Q: The target is a peptidase C39-like domain-containing protein from unclassified Caudoviricetes, possibly just one domain of it. Its sequence is: MERWVYFNPNPAGNRVGDCAVRAICKALELDWETVFTGLMVYACSLSDMPSANYVWGSYLARHGYHRKLVEQSERYIYTVNDFCADHPNGTYILCIDGHVVTVQDGKYYDTWDSGNEVPVYYWERSLQK

The starting design, an 82-residue minibinder, is: DELEDVDPEEAIRRLRRSGDARILELMNRIRPYYKALYYMRDYRRRSEYFRRNRRIARENQPRKSEIREFLRALKESVERDQ

Co-folded model of the target and the binder:
Amino acid sequence: MERWVYFNPNPAGNRVGDCAVRAICKALELDWETVFTGLMVYACSLSDMPSANYVWGSYLARHGYHRKLVEQSERYIYTVNDFCADHPNGTYILCIDGHVVTVQDGKYYDTWDSGNEVPVYYWERSLQK
Amino acid sequence: DELEDVDPEEAIRRLRRSGDARILELMNRIRPYYKALYYMRDYRRRSEYFRRNRRIARENQPRKSEIREFLRALKESVERDQ
Repeated sequence: MERWVYFNPNPAGNRVGDCAVRAICKALELDWETVFTGLMVYACSLSDMPSANYVWGSYLARHGYHRKLVEQSERYIYTVNDFCADHPNGTYILCIDGHVVTVQDGKYYDTWDSGNEVPVYYWERSLQK
Repeated sequence: DELEDVDPEEAIRRLRRSGDARILELMNRIRPYYKALYYMRDYRRRSEYFRRNRRIARENQPRKSEIREFLRALKESVERDQ
């Protein structure tokens, strides 16, 4: 609860269907229309939907991010909240089954409390330049 | 494949600045088409929001050749200033 920050950059106020755009808006500090238009370019180029993992992932890779798997434990479920506790600094985009959420400086930014969701992988910036 | 190394924000910016009116018209159809499809994915088929977006998608659906033309123009907008 204390790690959740309500965040909705959607200009129409929609709270569903745009989680990848939302997460990217937070991570890159770009407005919703800018991010969506860039995703559209990749959707056209890759012949898939803007919501397809390969499309928005390719967009992130172009912006200097790379993907890493989240290691799960047999003894404990590793959640978004746990990820925040382990990553008090930096920006990460977490991919969950059917959802995407950005963690920044130990807080997650979302339209609902996704803190108990179980991430599969995340994106972080590649080696700095 | 044509846009693998292109910065999409810069390409769009350059296209808007110096773009052919026809190409800008294509973008103004392609963008709302993909936006409508994106929103339709997560709404019930009977909702007014779904129906509105379905109408937008039908009205703006681009041909494959139009998508290729748009992508070529984007790539050229970046390459001209290299």

Where does it sit?

A: All structures and binding changes here are computed, not measured in the lab. The site centers on the target's helical stretch from Trp32 to Leu46, flanked by loops bearing Val16 to Asp18 and Met49 to Ser51. The binder's second helix runs across it, its first helix reaches the target's Tyr59 and His63, and its fourth meets the target's Val41 and Cys44. This design is the first baseline.

Q: The binder's Asp7 grazes the target's Arg62. Its Glu9 hydrogen-bonds to target Tyr59 and His63, its Lys35 lies on target Trp32 and Phe36 and pairs with Glu33, and its Leu71 covers target Cys44 and Ser45. Does it bind better with D7S/E9A/K35F/L71V?

A: No, it is predicted to bind far worse, and no reliable pose emerges. Losing the salt bridge and hydrogen bonds may contribute, but the four mutations can't be separated.

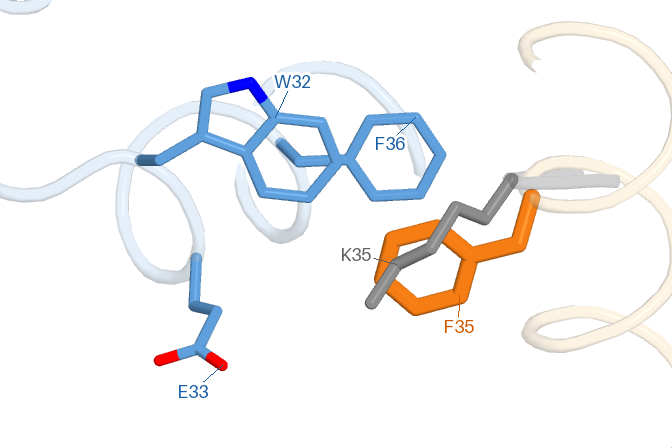
K35F beside target Trp32, Glu33 and Phe36, with the old side chain gray, the new one orange and target residues blue. Dashes in these pictures mark polar contacts in a single prediction; some don't hold up in repeat predictions, and the text doesn't count them.

Q: Glu4, in the binder's opening loop, only brushes target Tyr42 and Arg62. Is E4L worth synthesizing for tighter binding?

A: Yes, likely worth it: predicted binding improves, and this becomes the baseline. Leu4 rests against target Tyr42 and Leu46 and makes a backbone hydrogen bond to Tyr42. That greasy patch probably suits leucine better than a charged group.

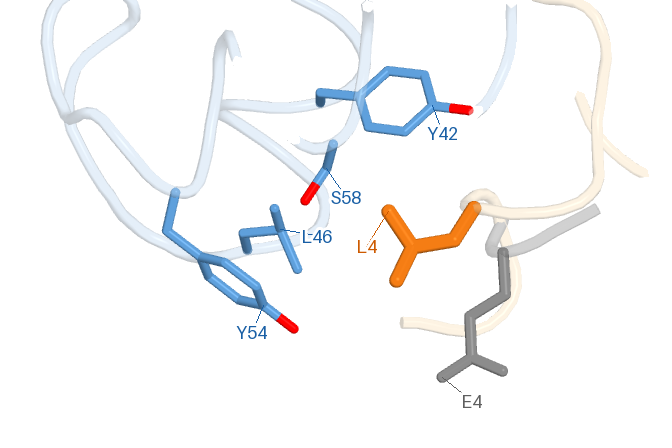
E4L with target Tyr42, Leu46, Tyr54 and Ser58.

Q: With binder Leu4 on that patch and binder Leu71 on target Cys44 and Ser45, is the interaction likely to be reinforced by L4G/L71Q?

A: No, likely badly undermined. The binder has no dependable placement. Both mutations remove a hydrophobic contact, so either could be responsible.

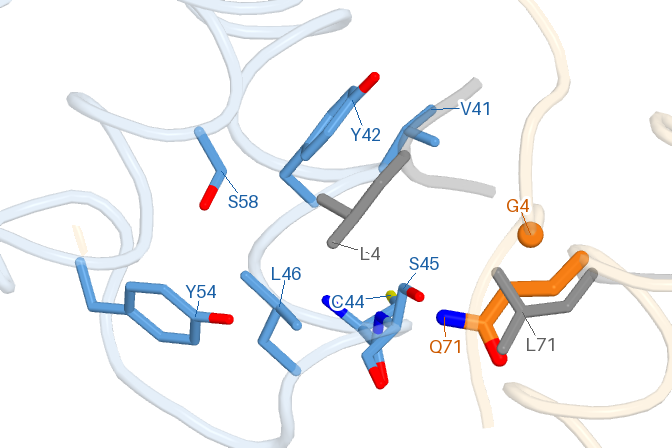
L4G/L71Q overlaid on the baseline's pose, near target Tyr42, Cys44, Ser45 and Leu46.

Q: The binder's Asp1 skims target Ser45, its Glu9 touches target Leu30 and bonds to Tyr59 and His63, and its Ile67 sits on target Cys44. Any benefit from D1T/E9D/I67F?

A: None. It's a large predicted liability, with no trustworthy pose. Aspartate may fall short of glutamate's partners, or phenylalanine may crowd the target's Cys44.

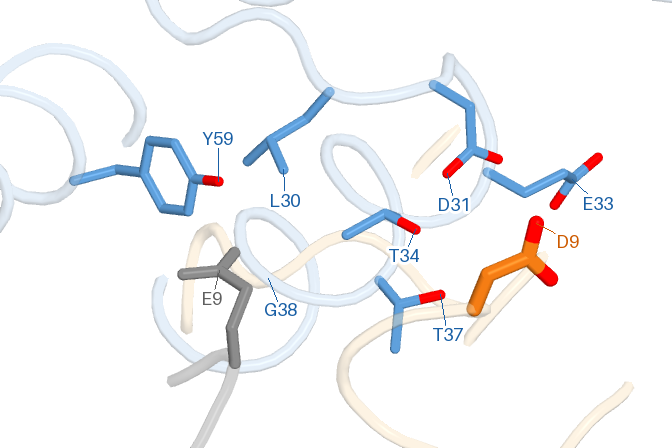
E9D overlaid on the baseline's pose, near target Leu30, Thr34 and Tyr59.

Q: The binder's Asp5 makes a backbone hydrogen bond to target Arg62, and its Ile12 lies on target Thr37 and Val41. Its Met27 grazes target Met40, and its Asp42 meets target Gly17. Does D5I/I12Y/M27F/D42Q damage the interface?

A: Yes, binding likely suffers greatly, and the pose becomes uncertain. Tyrosine might be too bulky for Ile12's place, though no mutation can be singled out.

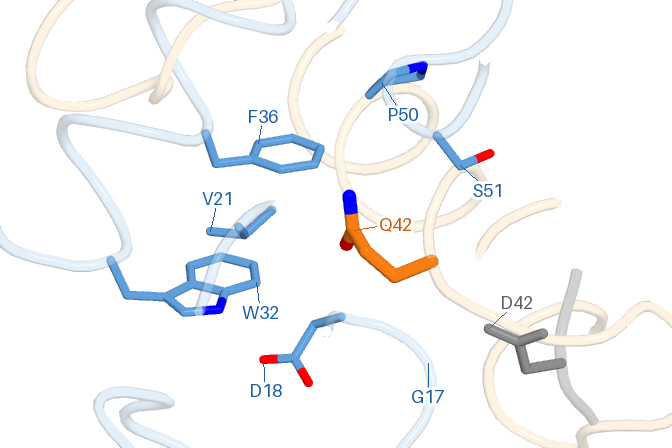
D42Q overlaid on the baseline's pose, near target Gly17, Asp18 and Ser51.

Q: The binder's Leu3 brushes target Val41, Tyr42 and Ser45. In its second helix, Tyr38 nestles among target Asp18, Val21, Phe36 and Ser51, while Arg41 hydrogen-bonds to target Ser51 and the Gly17 backbone. Is binding better with L3I/Y38F/R41Q?

A: Yes, predicted to be better, giving a new baseline. Phe38 keeps its neighbors and adds target Gly17 and Pro50, Gln41 retains only the Ser51 bond, and Ile3 stays peripheral. The partly hydrophobic pocket may prefer a ring without a hydroxyl, but the credit is shared.

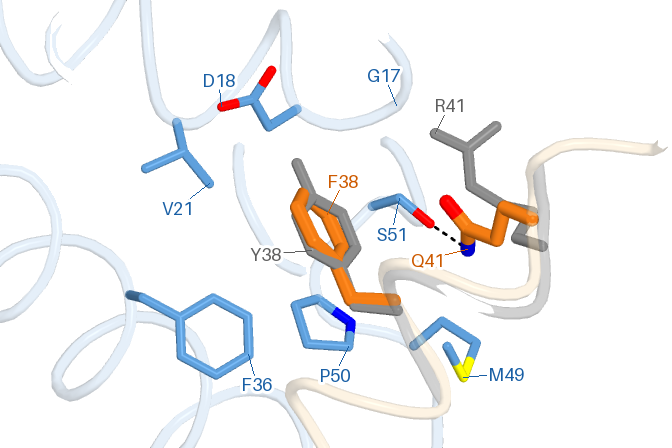
Y38F/R41Q with target Gly17, Asp18, Val21, Phe36, Pro50 and Ser51.

Q: Binder Glu9 still reaches target Leu30, Tyr59 and His63, while binder Asp42 now hardly touches target Val16. Is E9N/D42S worth making?

A: Yes, likely: it improves predicted binding and is carried forward. Asn9 hydrogen-bonds to target Tyr59 and the Thr34 backbone, although contacts with target Arg62 and His63 fall away. Ser42 meets target Val16 and bonds to the Gly17 backbone. Shedding two negative charges near the target's Asp18 and Glu33 may help.

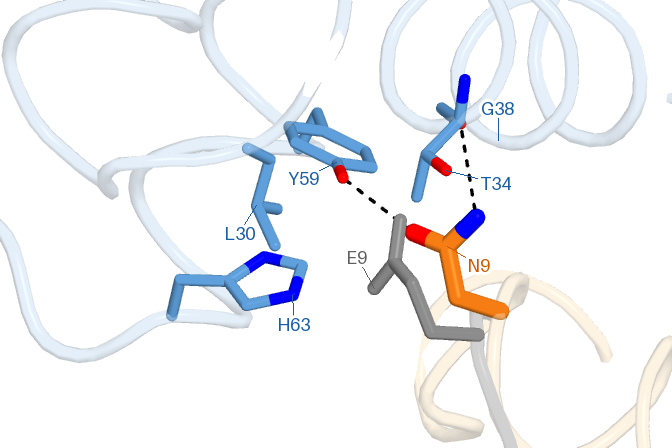
E9N with target Leu30, Thr34, Tyr59 and His63.

Q: Binder Asn9 has those two bonds, and binder Leu4 covers target Tyr42 and Leu46. Is L4Q/N9T likely to reinforce the interaction?

A: No, it is likely much weakened. Gln4 holds on to target Tyr42 but loses Leu46, and Thr9 forms neither hydrogen bond. Probably glutamine is too polar for the patch, threonine too short for the bonds, or both.

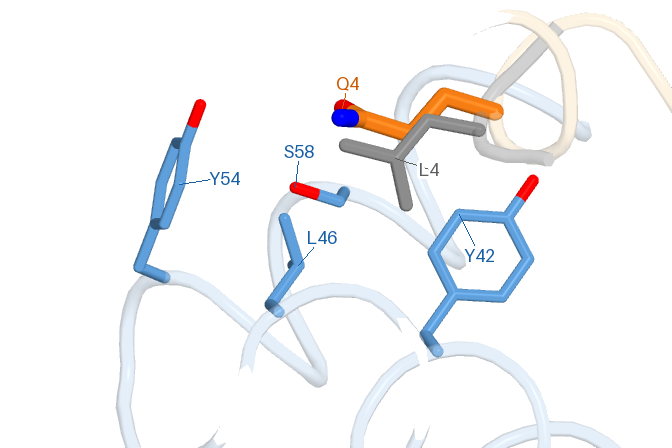
L4Q with target Tyr42, Leu46, Tyr54 and Ser58.

Q: The binder's Met27, in the second helix, and its loop residues Arg44, Gln61 and Pro62 have no lasting target contact. Any benefit from M27F/R44G/Q61R/P62V?

A: Yes, a predicted benefit, and all four join the baseline. Phe27 settles on target Thr37 and Met40, while the other three stay clear. A few contacts elsewhere lapse, including binder Ser42's hydrogen bond. The ring plausibly extends the hydrophobic interface, but the loop mutations could matter too, and M27F fared poorly in its earlier combination.

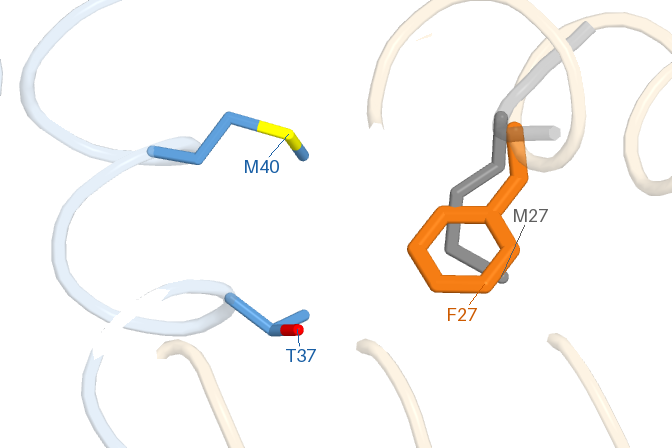
M27F with target Thr37 and Met40.

Q: The binder's Phe38 fills the pocket by target Val21, Phe36 and Pro50, its Gln41 now leans on target Met49, and its Leu74 on target Val41. Does F38W/Q41E/L74I harm the interface?

A: Yes, predicted binding drops sharply. Yet Trp38 reaches target Ala20 and Leu39 and bonds to the Gly17 backbone, Glu41 bonds to target Ser51, and Ile74 keeps its partner. These contacts don't explain the loss; crowding or the added negative charge might.

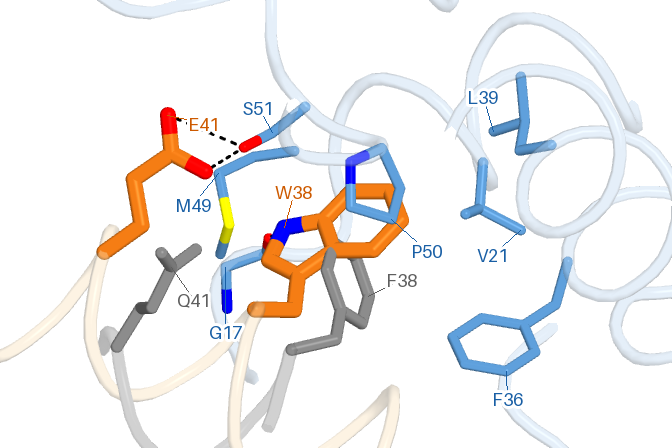
F38W/Q41E with target Gly17, Val21, Phe36, Leu39, Met49 and Ser51.

Q: The binder's Tyr39 hydrogen-bonds to target Asn10 and lies against Asn14 and Trp32. Its Gln41 touches target Met49, and its Phe70 target Met40. Does it bind better with Y39R/Q41N/F70L?

A: No, far worse in the prediction, with no settled pose. Two aromatic rings leave the interface together, which may be the cause.

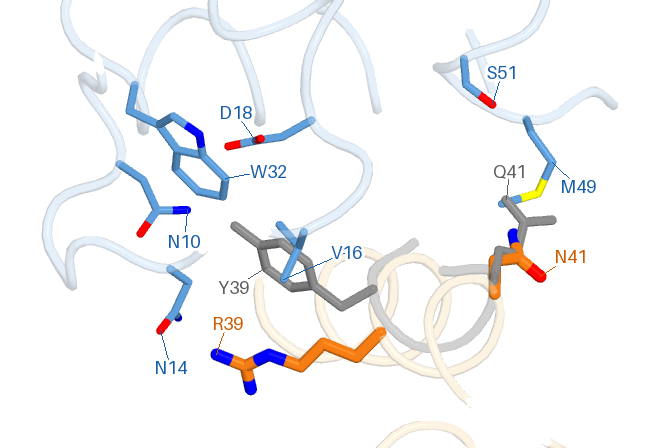
Y39R/Q41N with target Asn10, Asn14, Trp32, Met49 and Ser51.

Q: Arg31, in the binder's second helix, lies against target Met40. Is R31E worth synthesizing?

A: No, it probably binds far worse, and it yields no reliable pose. Here one mutation is responsible. The target's Glu33 is nearby, so charge repulsion is a plausible reason, along with losing arginine's long side chain against Met40.

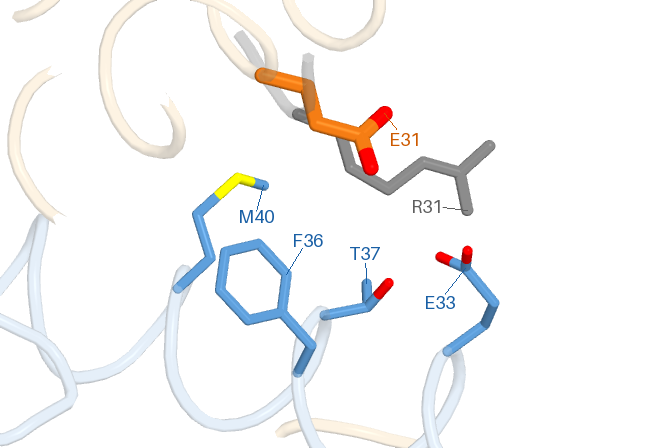
R31E with target Glu33, Phe36, Thr37 and Met40.

Q: The binder's Asp5 grazes target Arg62, and its Tyr34 covers target Met40, Ala43 and Cys44. Its Tyr43 touches target Val16, and its Tyr49 hydrogen-bonds to target Asn14. Is the interaction likely to be reinforced by D5W/Y34F/Y43W/Y49T?

A: No, likely severely undermined, leaving the binder's position unclear. Threonine probably can't reach the target's Asn14, but three tyrosines change at once, so the cause stays open.

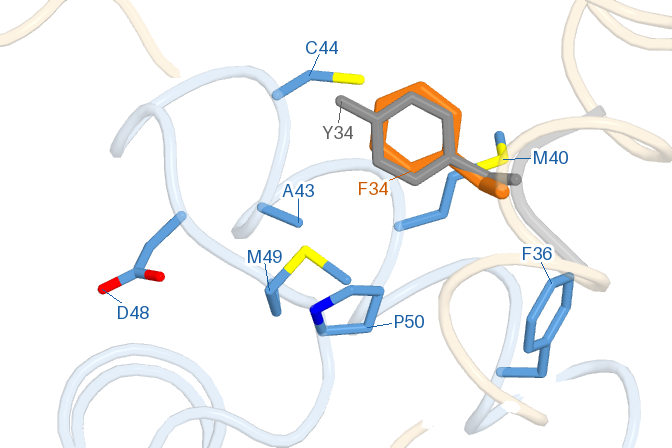
Y34F with target Phe36, Met40, Ala43, Cys44 and Pro50.

Q: Binder Asp5 remains beside target Arg62, and binder Val6 makes a backbone hydrogen bond to target Tyr42. The binder's Phe38 occupies its pocket, and its Leu71 spans target Cys44 and Ser45. Any benefit from D5R/V6Q/F38H/L71T?

A: None. It's a predicted liability. Arg5 and Gln6 behave like their predecessors. His38 bonds to the target's Gly17 backbone but loses Val21, Pro50 and other neighbors, and Thr71 loses target Cys44. The new bond probably doesn't repay the lost hydrophobic packing.

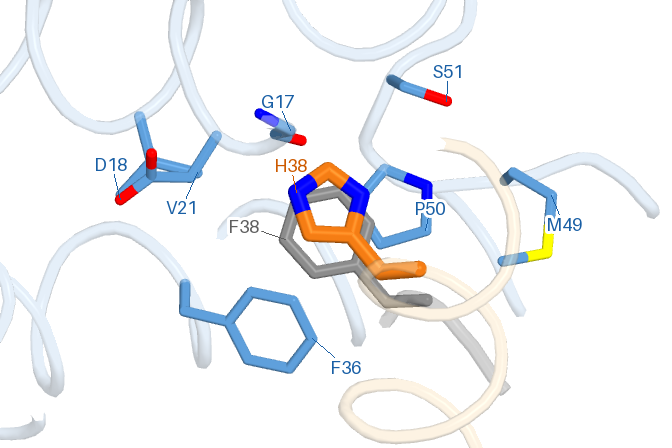
F38H with target Gly17, Asp18, Val21, Phe36 and Pro50.

Q: The binder's Asp1 skims target Ser45 and Leu46, and its Phe27 rests on target Thr37 and Met40. Does D1S/F27Y damage the interface?

A: No, binding likely holds about level, and the baseline stays. Ser1 gains a hydrogen bond to target Ser45, while Tyr27 loosens against both partners. The effects may cancel, or both may be small.

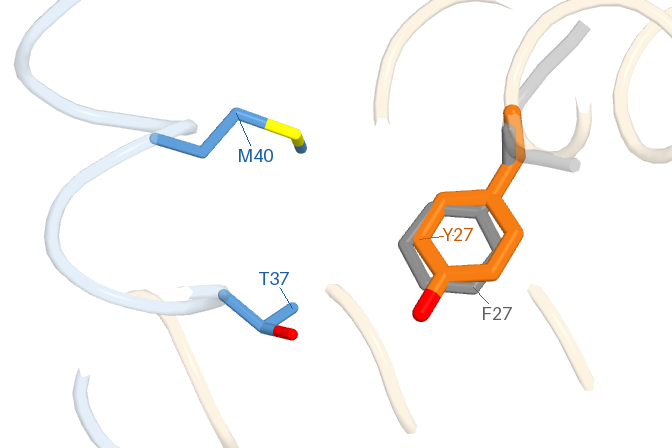
F27Y with target Thr37 and Met40.

Q: The binder's Tyr34 covers target Met40, Ala43 and Cys44, and its Lys35 meets target Trp32, Glu33 and Phe36. Its Leu37 grazes target Met49, and its Ile67 touches target Cys44. Is binding better with Y34Q/K35R/L37I/I67F?

A: No, it is predicted to be far worse. Arg35 and Phe67 preserve the old contacts, and Ile37 sits closer to target Met49. But Gln34 loses target Ala43, and binder Phe70 leaves target Met40. Disturbed packing around Met40 is a possible reason, whether from the lost ring at 34 or the added one at 67.

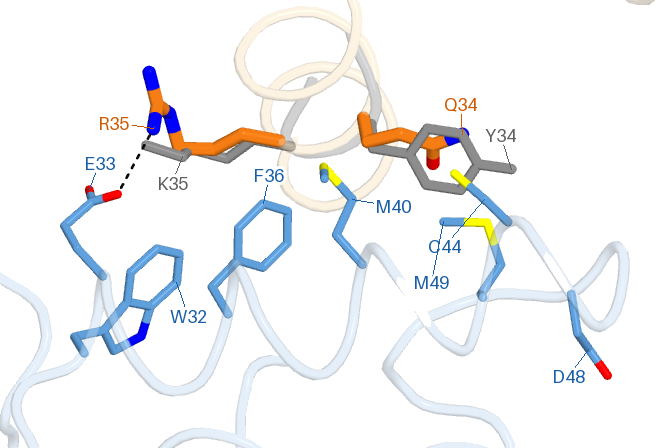
Y34Q/K35R with target Trp32, Glu33, Phe36, Met40 and Cys44.

Q: Which design comes out best?

A: The one carrying L3I/E4L/E9N/M27F/Y38F/R41Q/D42S/R44G/Q61R/P62V. It is predicted to bind far better than the start, with a confidently modelled interface. Its sequence is: DEILDVDPNEAIRRLRRSGDARILELFNRIRPYYKALFYMQSYGRRSEYFRRNRRIARENRVRKSEIREFLRALKESVERDQ

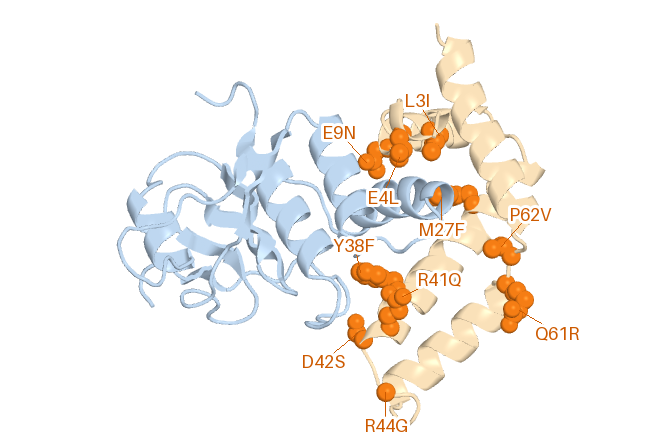
The final complex, with the target pale blue, the binder pale orange and side chains that differ from the start as orange spheres.

Q: What does this target want from a binder?

A: The predictions favor hydrophobic cover over the target's Met40, Val41 and Cys44, supplied by the binder's Ile12, Phe27, Ile30, Tyr34, Ile67, Phe70, Leu71 and Leu74. They also favor leucine at binder position 4, against target Tyr42 and Leu46, and phenylalanine at 38, in the pocket by target Val21, Phe36 and Pro50.

Around that core, they favor the binder's Asn9 bonding to target Thr34 and Tyr59, its Tyr39 and Tyr49 bonding to target Asn10 and Asn14, its Arg31 and Lys35 near target Glu33, and neutral polar residues at its positions 41 and 42.

They argue most directly against glutamate at binder position 31. Variants with glycine or glutamine at 4, tryptophan or histidine at 38, phenylalanine at 67, or smaller or polar residues at 71 also fare worse, though always alongside other mutations.